Side chains at the interface of a minibinder and a hemerythrin domain protein

Our target is a hemerythrin HHE cation binding domain-containing protein from Bacteroidota, modelled with this sequence: MTPKPLKRHKALQPLSREHHHGLLLSWKIRSGFSKNIEIERIKQYADWFFENHLIPHFALEETHIFTILPSDNELVKRALAEHRRLKRLFTNDEDAAKNLHKIEEELEQHIRFEERTLFPEIQKAATEEQLALIAEIHHEEGFVDNVKDEFWR

Our starting design is an 80-residue minibinder: EAHIVRYIRQFGELLAEQFPQDARFAKDFIEEQIELAKARVAAGASQEELDRFAERFQDLFPGYGDVWEQAEEDVEAAEQ

The predicted pose of the binder on its target:
Amino acid sequence: MTPKPLKRHKALQPLSREHHHGLLLSWKIRSGFSKNIEIERIKQYADWFFENHLIPHFALEETHIFTILPSDNELVKRALAEHRRLKRLFTNDEDAAKNLHKIEEELEQHIRFEERTLFPEIQKAATEEQLALIAEIHHEEGFVDNVKDEFWR
Amino acid sequence: EAHIVRYIRQFGELLAEQFPQDARFAKDFIEEQIELAKARVAAGASQEELDRFAERFQDLFPGYGDVWEQAEEDVEAAEQ
């Protein structure tokens, strides 16, 4: 019998599913390095993902999810610091290869922190009214990937 | 065929039924995980090592817990 998957409240499941696509970005970047793909091609996809998916995802989390816990909560402070760190890595155009290596590692570490540590605490603290508001604000839409240059294939 | 390989494959099929866009974009990734699982089985990985692989794979698809649970049920039923 395989291990049981992480338990997630239904209101948070769409947000967790968005994390899957961030984990795929990390995998795509690693695949690009493994295949010796030109850095500029990997960066172009990473920039698209950042602008179209990560920025809105971070904004929703910072506005409606992290605020369930007190602003001085240490997990919230860590999550916000990691968002700022990731934003710096995506927007710093010096040494793109170095930044992409850090992005693929640190984005995956950040998502694991949210899924295994932060979200369980948010789930425990949230009231039913807060969970209902999250469900109303965040309707899951299917991920539409950028297929212009599928270098990981 | 080893249970873990059937499990990952069944997850991919259920994902395609319930979340077809996600399955479309994750297809190559899932196929890579199937091949990694086969390689670990062929190398003689212990059940504990295979369970840890499965847990790490589940963590790459967070928010799909119901799909994971159905995949396990389907594989267990077929093994009966």

The site includes the target's N-terminal loop, M1 to K7, a helical surface running from Q13 to K28 with R112, E115 and R116 alongside, and C-terminal loop residues from E141 to R153. The binder meets it with four helices and their connecting loops. None of these binders has been made or assayed, so structures and binding effects alike are predictions. We compare each step with the working design, meaning the best one so far, and substitutions are always in the binder.

Step 1. We begin with Y64E, in the loop after helix 3, where the tyrosine rests against the target's R17 and H20. This is predicted to weaken binding greatly. Glutamate forms a salt bridge with R17 but loses H20, and the binder's G63 loses its backbone hydrogen bond to R17. A charge pair apparently cannot replace the ring's packing.

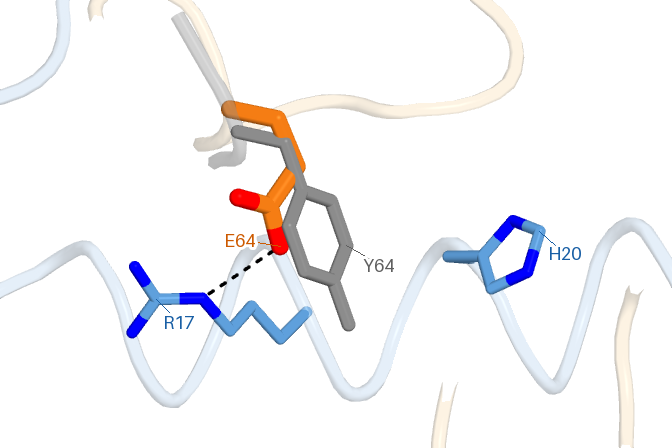
Y64E beside R17 and H20, with the old side chain gray, the new one orange and target residues blue. These views use one predicted model apiece and draw its polar contacts as dashes; the text goes by what most predictions agree on, which may be fewer bonds.

Step 2. F29D replaces a helix 2 phenylalanine that lies on the target's L24 and W27. By the model, the variant is far less likely to bind. Aspartate only grazes L24, and the binder's E32 loses its hydrogen bond to W27. A short, charged group probably suits this hydrophobic patch poorly.

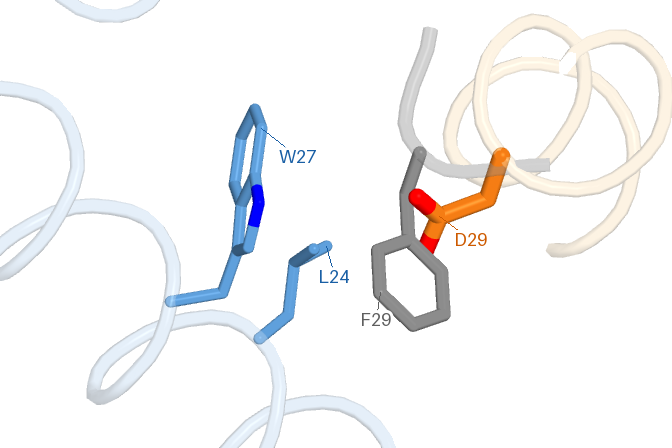
F29D with target residues L24 and W27.

Step 3. On helix 4, E76D shortens a side chain that just brushes the target's M1. Predicted binding is essentially unchanged, and we keep the starting design. Aspartate makes no lasting contact, so there was probably little to lose here.

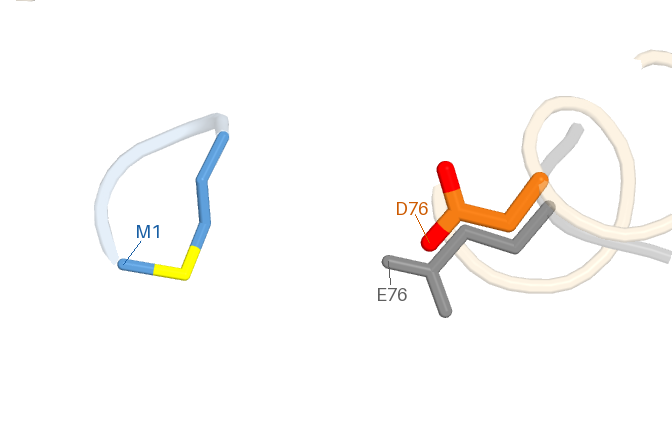
E76D near the target's M1.

Step 4. Next is F29S/E32R/L60S. On helix 2, F29 covers target L24 and W27, and E32 hydrogen-bonds to W27; on helix 3, L60 leans on target L23 while its backbone bonds to H20. The combination is predicted to be damaging. R32 still touches W27 without the hydrogen bond, S29 has no stable partner, and S60 keeps only the backbone bond. Lost hydrophobic packing is a plausible cause, though we cannot apportion blame.

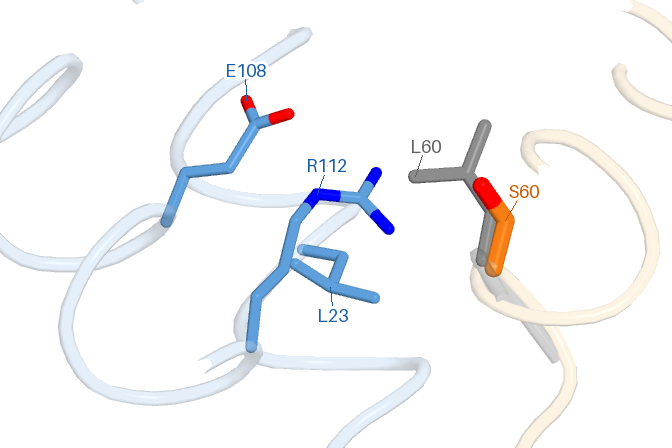
L60S with target residues L23, E108 and R112.

Step 5. F19Q/E32I/Y64T changes two loop aromatics, F19 against target R17 and Y64 against R17 and H20, along with the glutamate bonded to target W27. Predicted binding falls sharply. The model cannot place this binder reliably, leaving no new contacts to interpret. Removing both rings from around R17 may contribute.

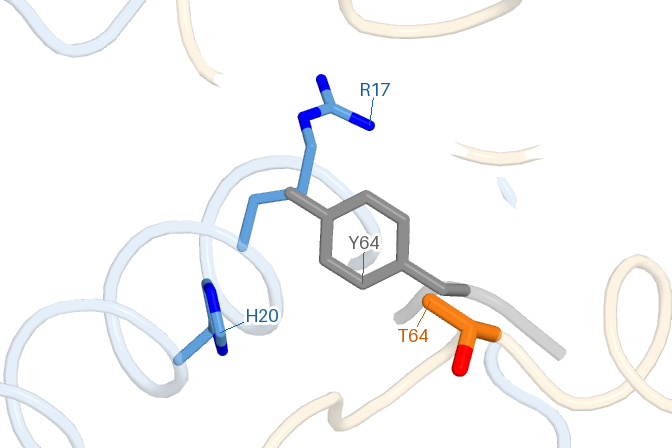
Y64T with the target's R17 and H20.

Step 6. In Y7S/F61L, the helix 1 tyrosine being replaced touches target T2, and the loop phenylalanine touches target H20. The pair is predicted to strengthen binding and becomes the working design. S7 has no consistent contact, L61 stays against H20, and the binder's A54 and W68 now reach T2. Leucine seems sufficient beside H20, but either substitution could account for the gain.

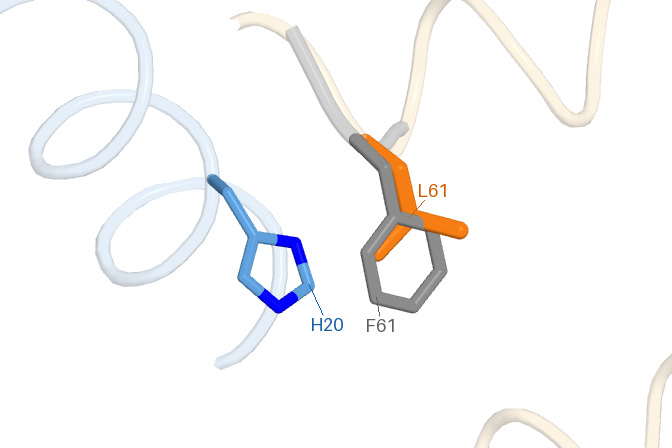
F61L beside the target's H20.

Step 7. D22H/D59T replaces two aspartates. D22, on helix 2, hydrogen-bonds to target H21 and sits near the similarly charged E140; D59, on helix 3, forms salt bridges with target R112 and R116. The model finds binding much less likely. It offers no dependable arrangement of the complex, so the loss of D59's charge pairing is only a possible explanation.

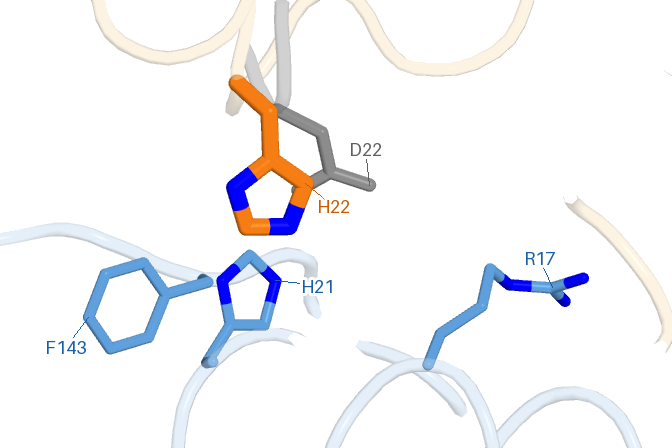
D22H, overlaid on the earlier design's pose, with target residues R17, H21 and F143.

Step 8. Now take L60M, at the leucine that meets target L23 with its side chain and H20 with its backbone. It is predicted to weaken binding. Methionine keeps both interactions, so the local contacts do not explain the result. Elsewhere, salt bridges from binder E55 to target R116 and binder R56 to target E108 disappear, though so does a repulsion between R56 and target R112.

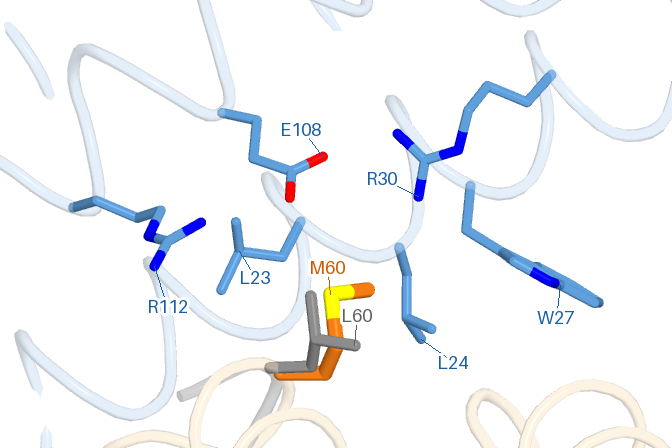
L60M among target residues L23, L24, W27, E108 and R112.

Step 9. F25A trims a helix 2 ring lying against the target's F143, V144 and D145. This is predicted to be advantageous, and we carry it forward. Alanine still touches F143 and D145. The binder's D22 trades its hydrogen bond with target H21 for one with the F143 backbone, and its D28 gains packing and a hydrogen bond with target W152. The smaller residue may let helix 2 settle better against the C-terminal loop.

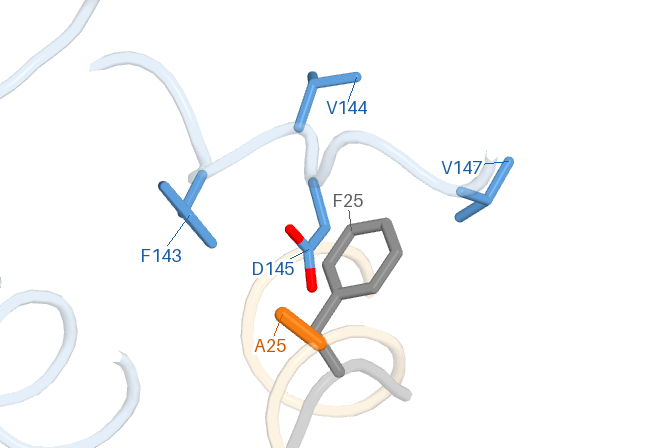
F25A with the target's F143, V144, D145 and V147.

Step 10. S7Y/W68L/E72T restores tyrosine where serine has no regular partner, and changes two helix 4 residues: W68, against target P5, and E72, hydrogen-bonded to target T2. By the model, this variant is more likely to bind, making it the working design. Y7 again meets T2, L68 keeps P5, and T72 only skims T2. The binder's H3 now hydrogen-bonds to T2, while A54 and Q58 gain packing against target P3. Together, the substitutions may seat the N-terminal loop better.

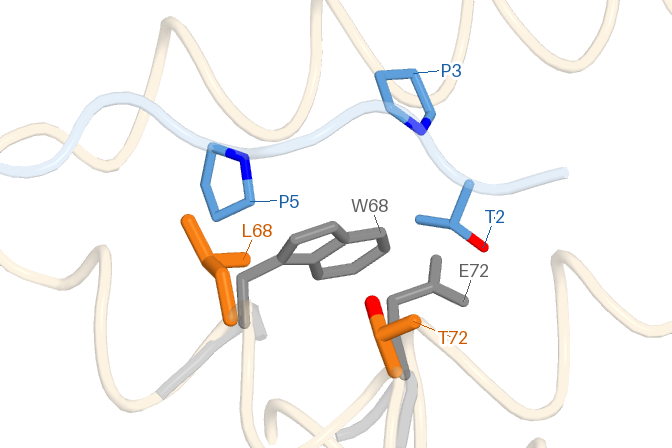
W68L/E72T with target residues T2, P3 and P5.

Step 11. F19D/E69R alters the loop ring against target R17 and a helix 4 glutamate paired with target K7. The predicted damage is large. D19 hydrogen-bonds to target H21 instead, R69 merely brushes target P5, and the binder's D66 also loses its salt bridge to K7. Both the missing ring and the reversed charge could matter.

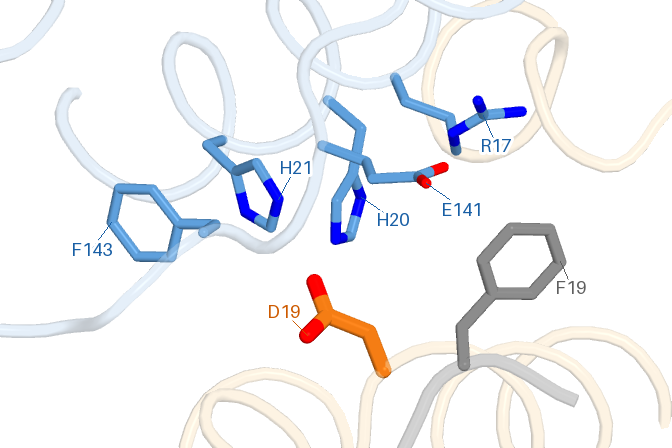
F19D among the target's R17, H20, H21, E141 and F143.

Step 12. D51N removes a charge from helix 3, at a residue in glancing contact with target M1 and P3. It is predicted to be tolerated, without a gain, so D51 stays. Asparagine makes the same faint contacts, suggesting that the charge matters little.

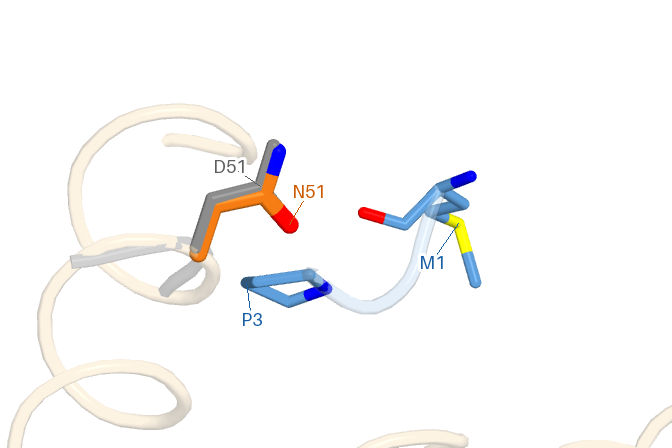
D51N near target residues M1 and P3.

Step 13. Consider D28A/L60M. On helix 2, D28 lies against target W27, W152 and R153, with a hydrogen bond to W152 and a salt bridge to R153; L60 meets target L23 and H20. Predicted binding stays about level, and neither substitution is kept. A28 hardly reaches its neighbours, while M60 preserves leucine's contacts. Since L60M alone was unfavorable in an earlier background, compensation or context may be involved; the contacts do not settle it.

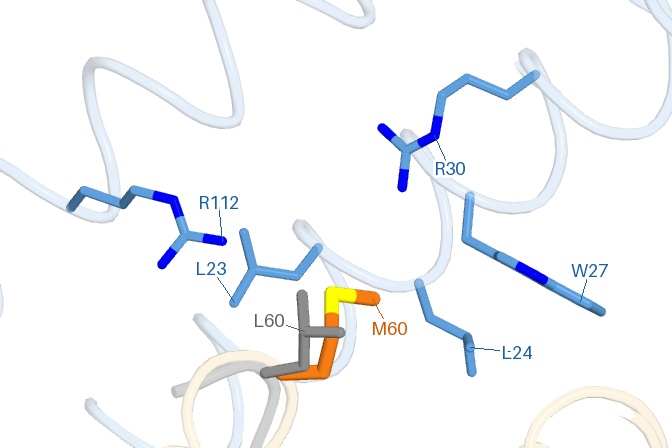
L60M with the target's L23, L24, W27, R30 and R112.

Step 14. Q21S/D22N sits early in helix 2, where Q21 lightly touches target G142 to V144 and D22 hydrogen-bonds to the F143 backbone. The pair is predicted to weaken binding severely. The binder shifts: S21 takes up the F143 backbone, N22 bonds to target H21, and the hydrogen bonds from binder H3 to target T2 and binder D28 to target W152 vanish. The new local bonds seem to come at the expense of the wider fit.

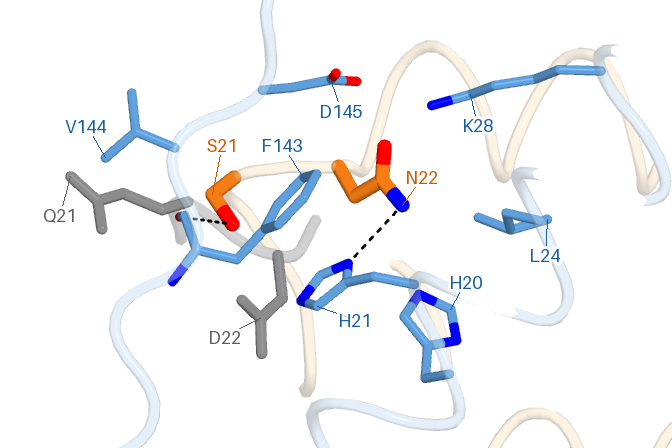
Q21S/D22N with target residues including H20, H21 and F143.

Step 15. Both substitutions in Q47S/L60Y are on helix 3, where Q47 scarcely reaches target M1 and L60 rests on target L23. Binding becomes far less likely, by the model. S47 has no persistent contact, while Y60 keeps the backbone bond to target H20 and spreads over L23 and L24. The binder moves, and its H3 and Y7 lose target T2. The bulky ring may force that move, though it is not tested alone.

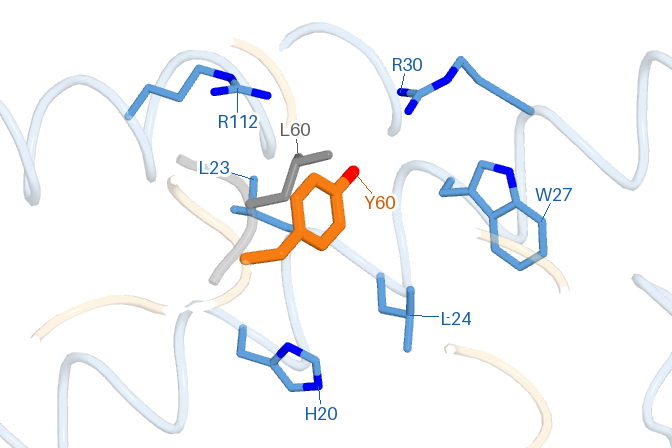
L60Y with target residues including H20, L23, L24 and W27.

Step 16. D28W/Y64D replaces the aspartate against target W27, W152 and R153 and the tyrosine against target R17 and H20. This is predicted to be highly damaging. In a shifted complex, W28 retains only R153, and D64 just grazes target L6. As in step 1, an acid at position 64 gives up the ring's packing, which probably explains at least part of the loss.

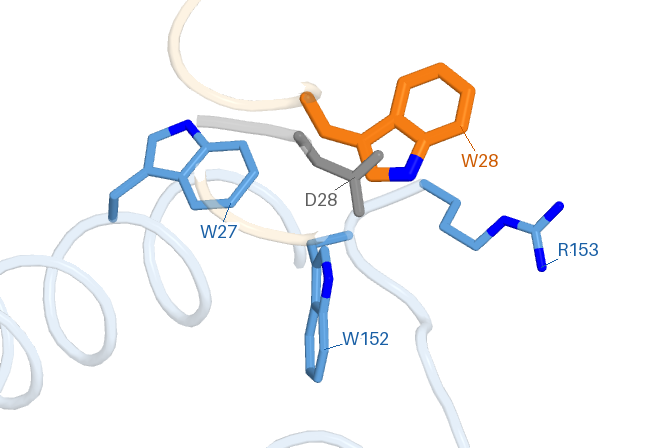
D28W beside the target's W27, W152 and R153.

Step 17. P62V changes a loop proline nestled among target S16, H19, H20, L23 and E115. The model rates the variant less likely to bind. Valine keeps S16 and E115 but exchanges the others for target L6 and R8. Proline's compact ring and restricted backbone probably fit this spot better.

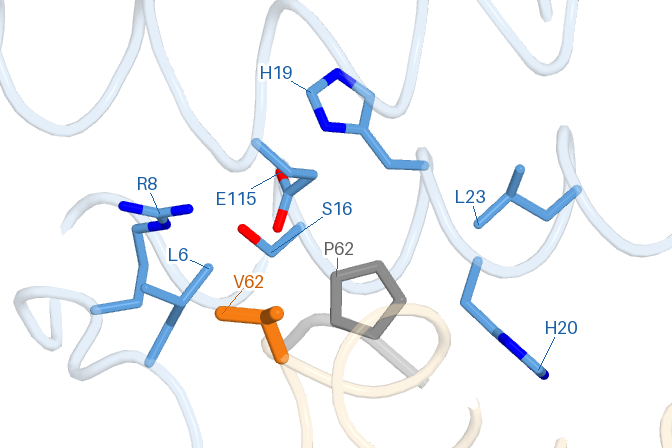
P62V among target residues L6, R8, S16, H19, H20, L23 and E115.

Step 18. P62H/G63D changes that same proline and the adjacent glycine, whose backbone hydrogen-bonds to target R17. Binding is predicted to be much weaker. No trustworthy placement emerges, so we can only suspect that larger side chains crowd the site or distort the loop.

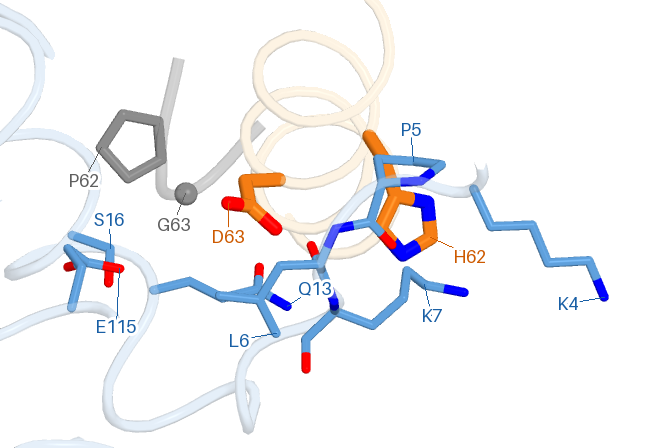
P62H/G63D, overlaid on the earlier design's pose, with target residues including L6, Q13, S16 and E115.

Step 19. In H3R/Q21S/L60M, the helix 1 histidine hydrogen-bonds to target T2, the glutamine skims target G142 to V144, and the leucine meets target L23 and H20. The set is predicted to be roughly neutral, and the working design stands. R3 loses the hydrogen bond, S21 touches G142 and bonds to the F143 backbone, and M60 keeps leucine's partners. Gains and losses may cancel. Tolerance of Q21S here also casts suspicion on D22N in step 14, without isolating it.

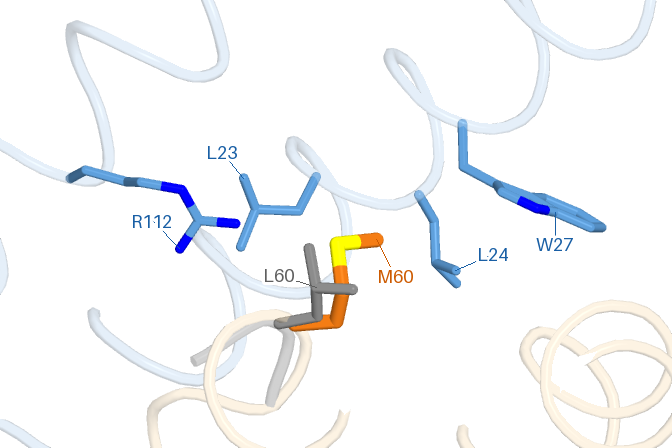
L60M beside target residues L23, L24, W27 and R112.

The best design overall is therefore the one from step 10: EAHIVRYIRQFGELLAEQFPQDARAAKDFIEEQIELAKARVAAGASQEELDRFAERFQDLLPGYGDVLEQATEDVEAAEQ

With Y7 restored, it differs from the start by F25A/F61L/W68L/E72T. It is predicted to be far more likely to bind, and its interface is modelled with confidence.

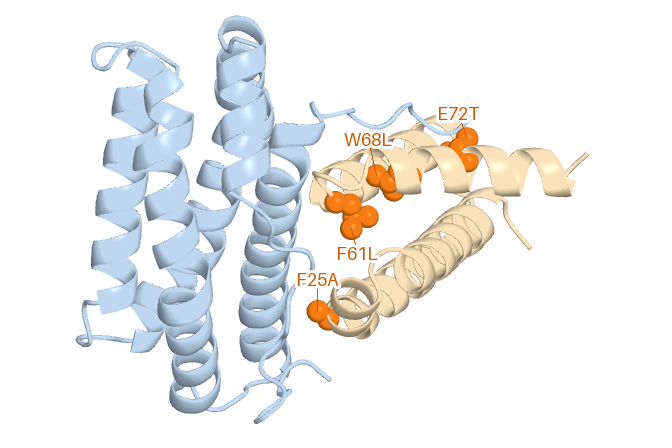
The final complex, with the target pale blue, the binder pale orange and side chains that differ from the start as orange spheres.

So what does this target want? At its helical surface, the predictions favor a closely fitting binder segment: leucine at 60 against target L23, leucine at 61 against H20, proline at 62, glycine at 63, and tyrosine at 64 against R17 and H20. They also favor phenylalanine at 29 over target L24 and W27. Phenylalanine at 19, aspartate at 22, and acids at 59 and 69 facing target R116 and K7 look worth keeping, although that evidence comes from combined substitutions.

At the target's loops, the predictions favor a small alanine at binder position 25 and, as a group, Y7, L68 and T72. Peripheral positions 51 and 76 accept conservative changes. What the predictions advise against is putting acids in place of the rings at 29 and 64, replacing the proline at 62, or accepting a new local contact that shifts the binder away from its other partners.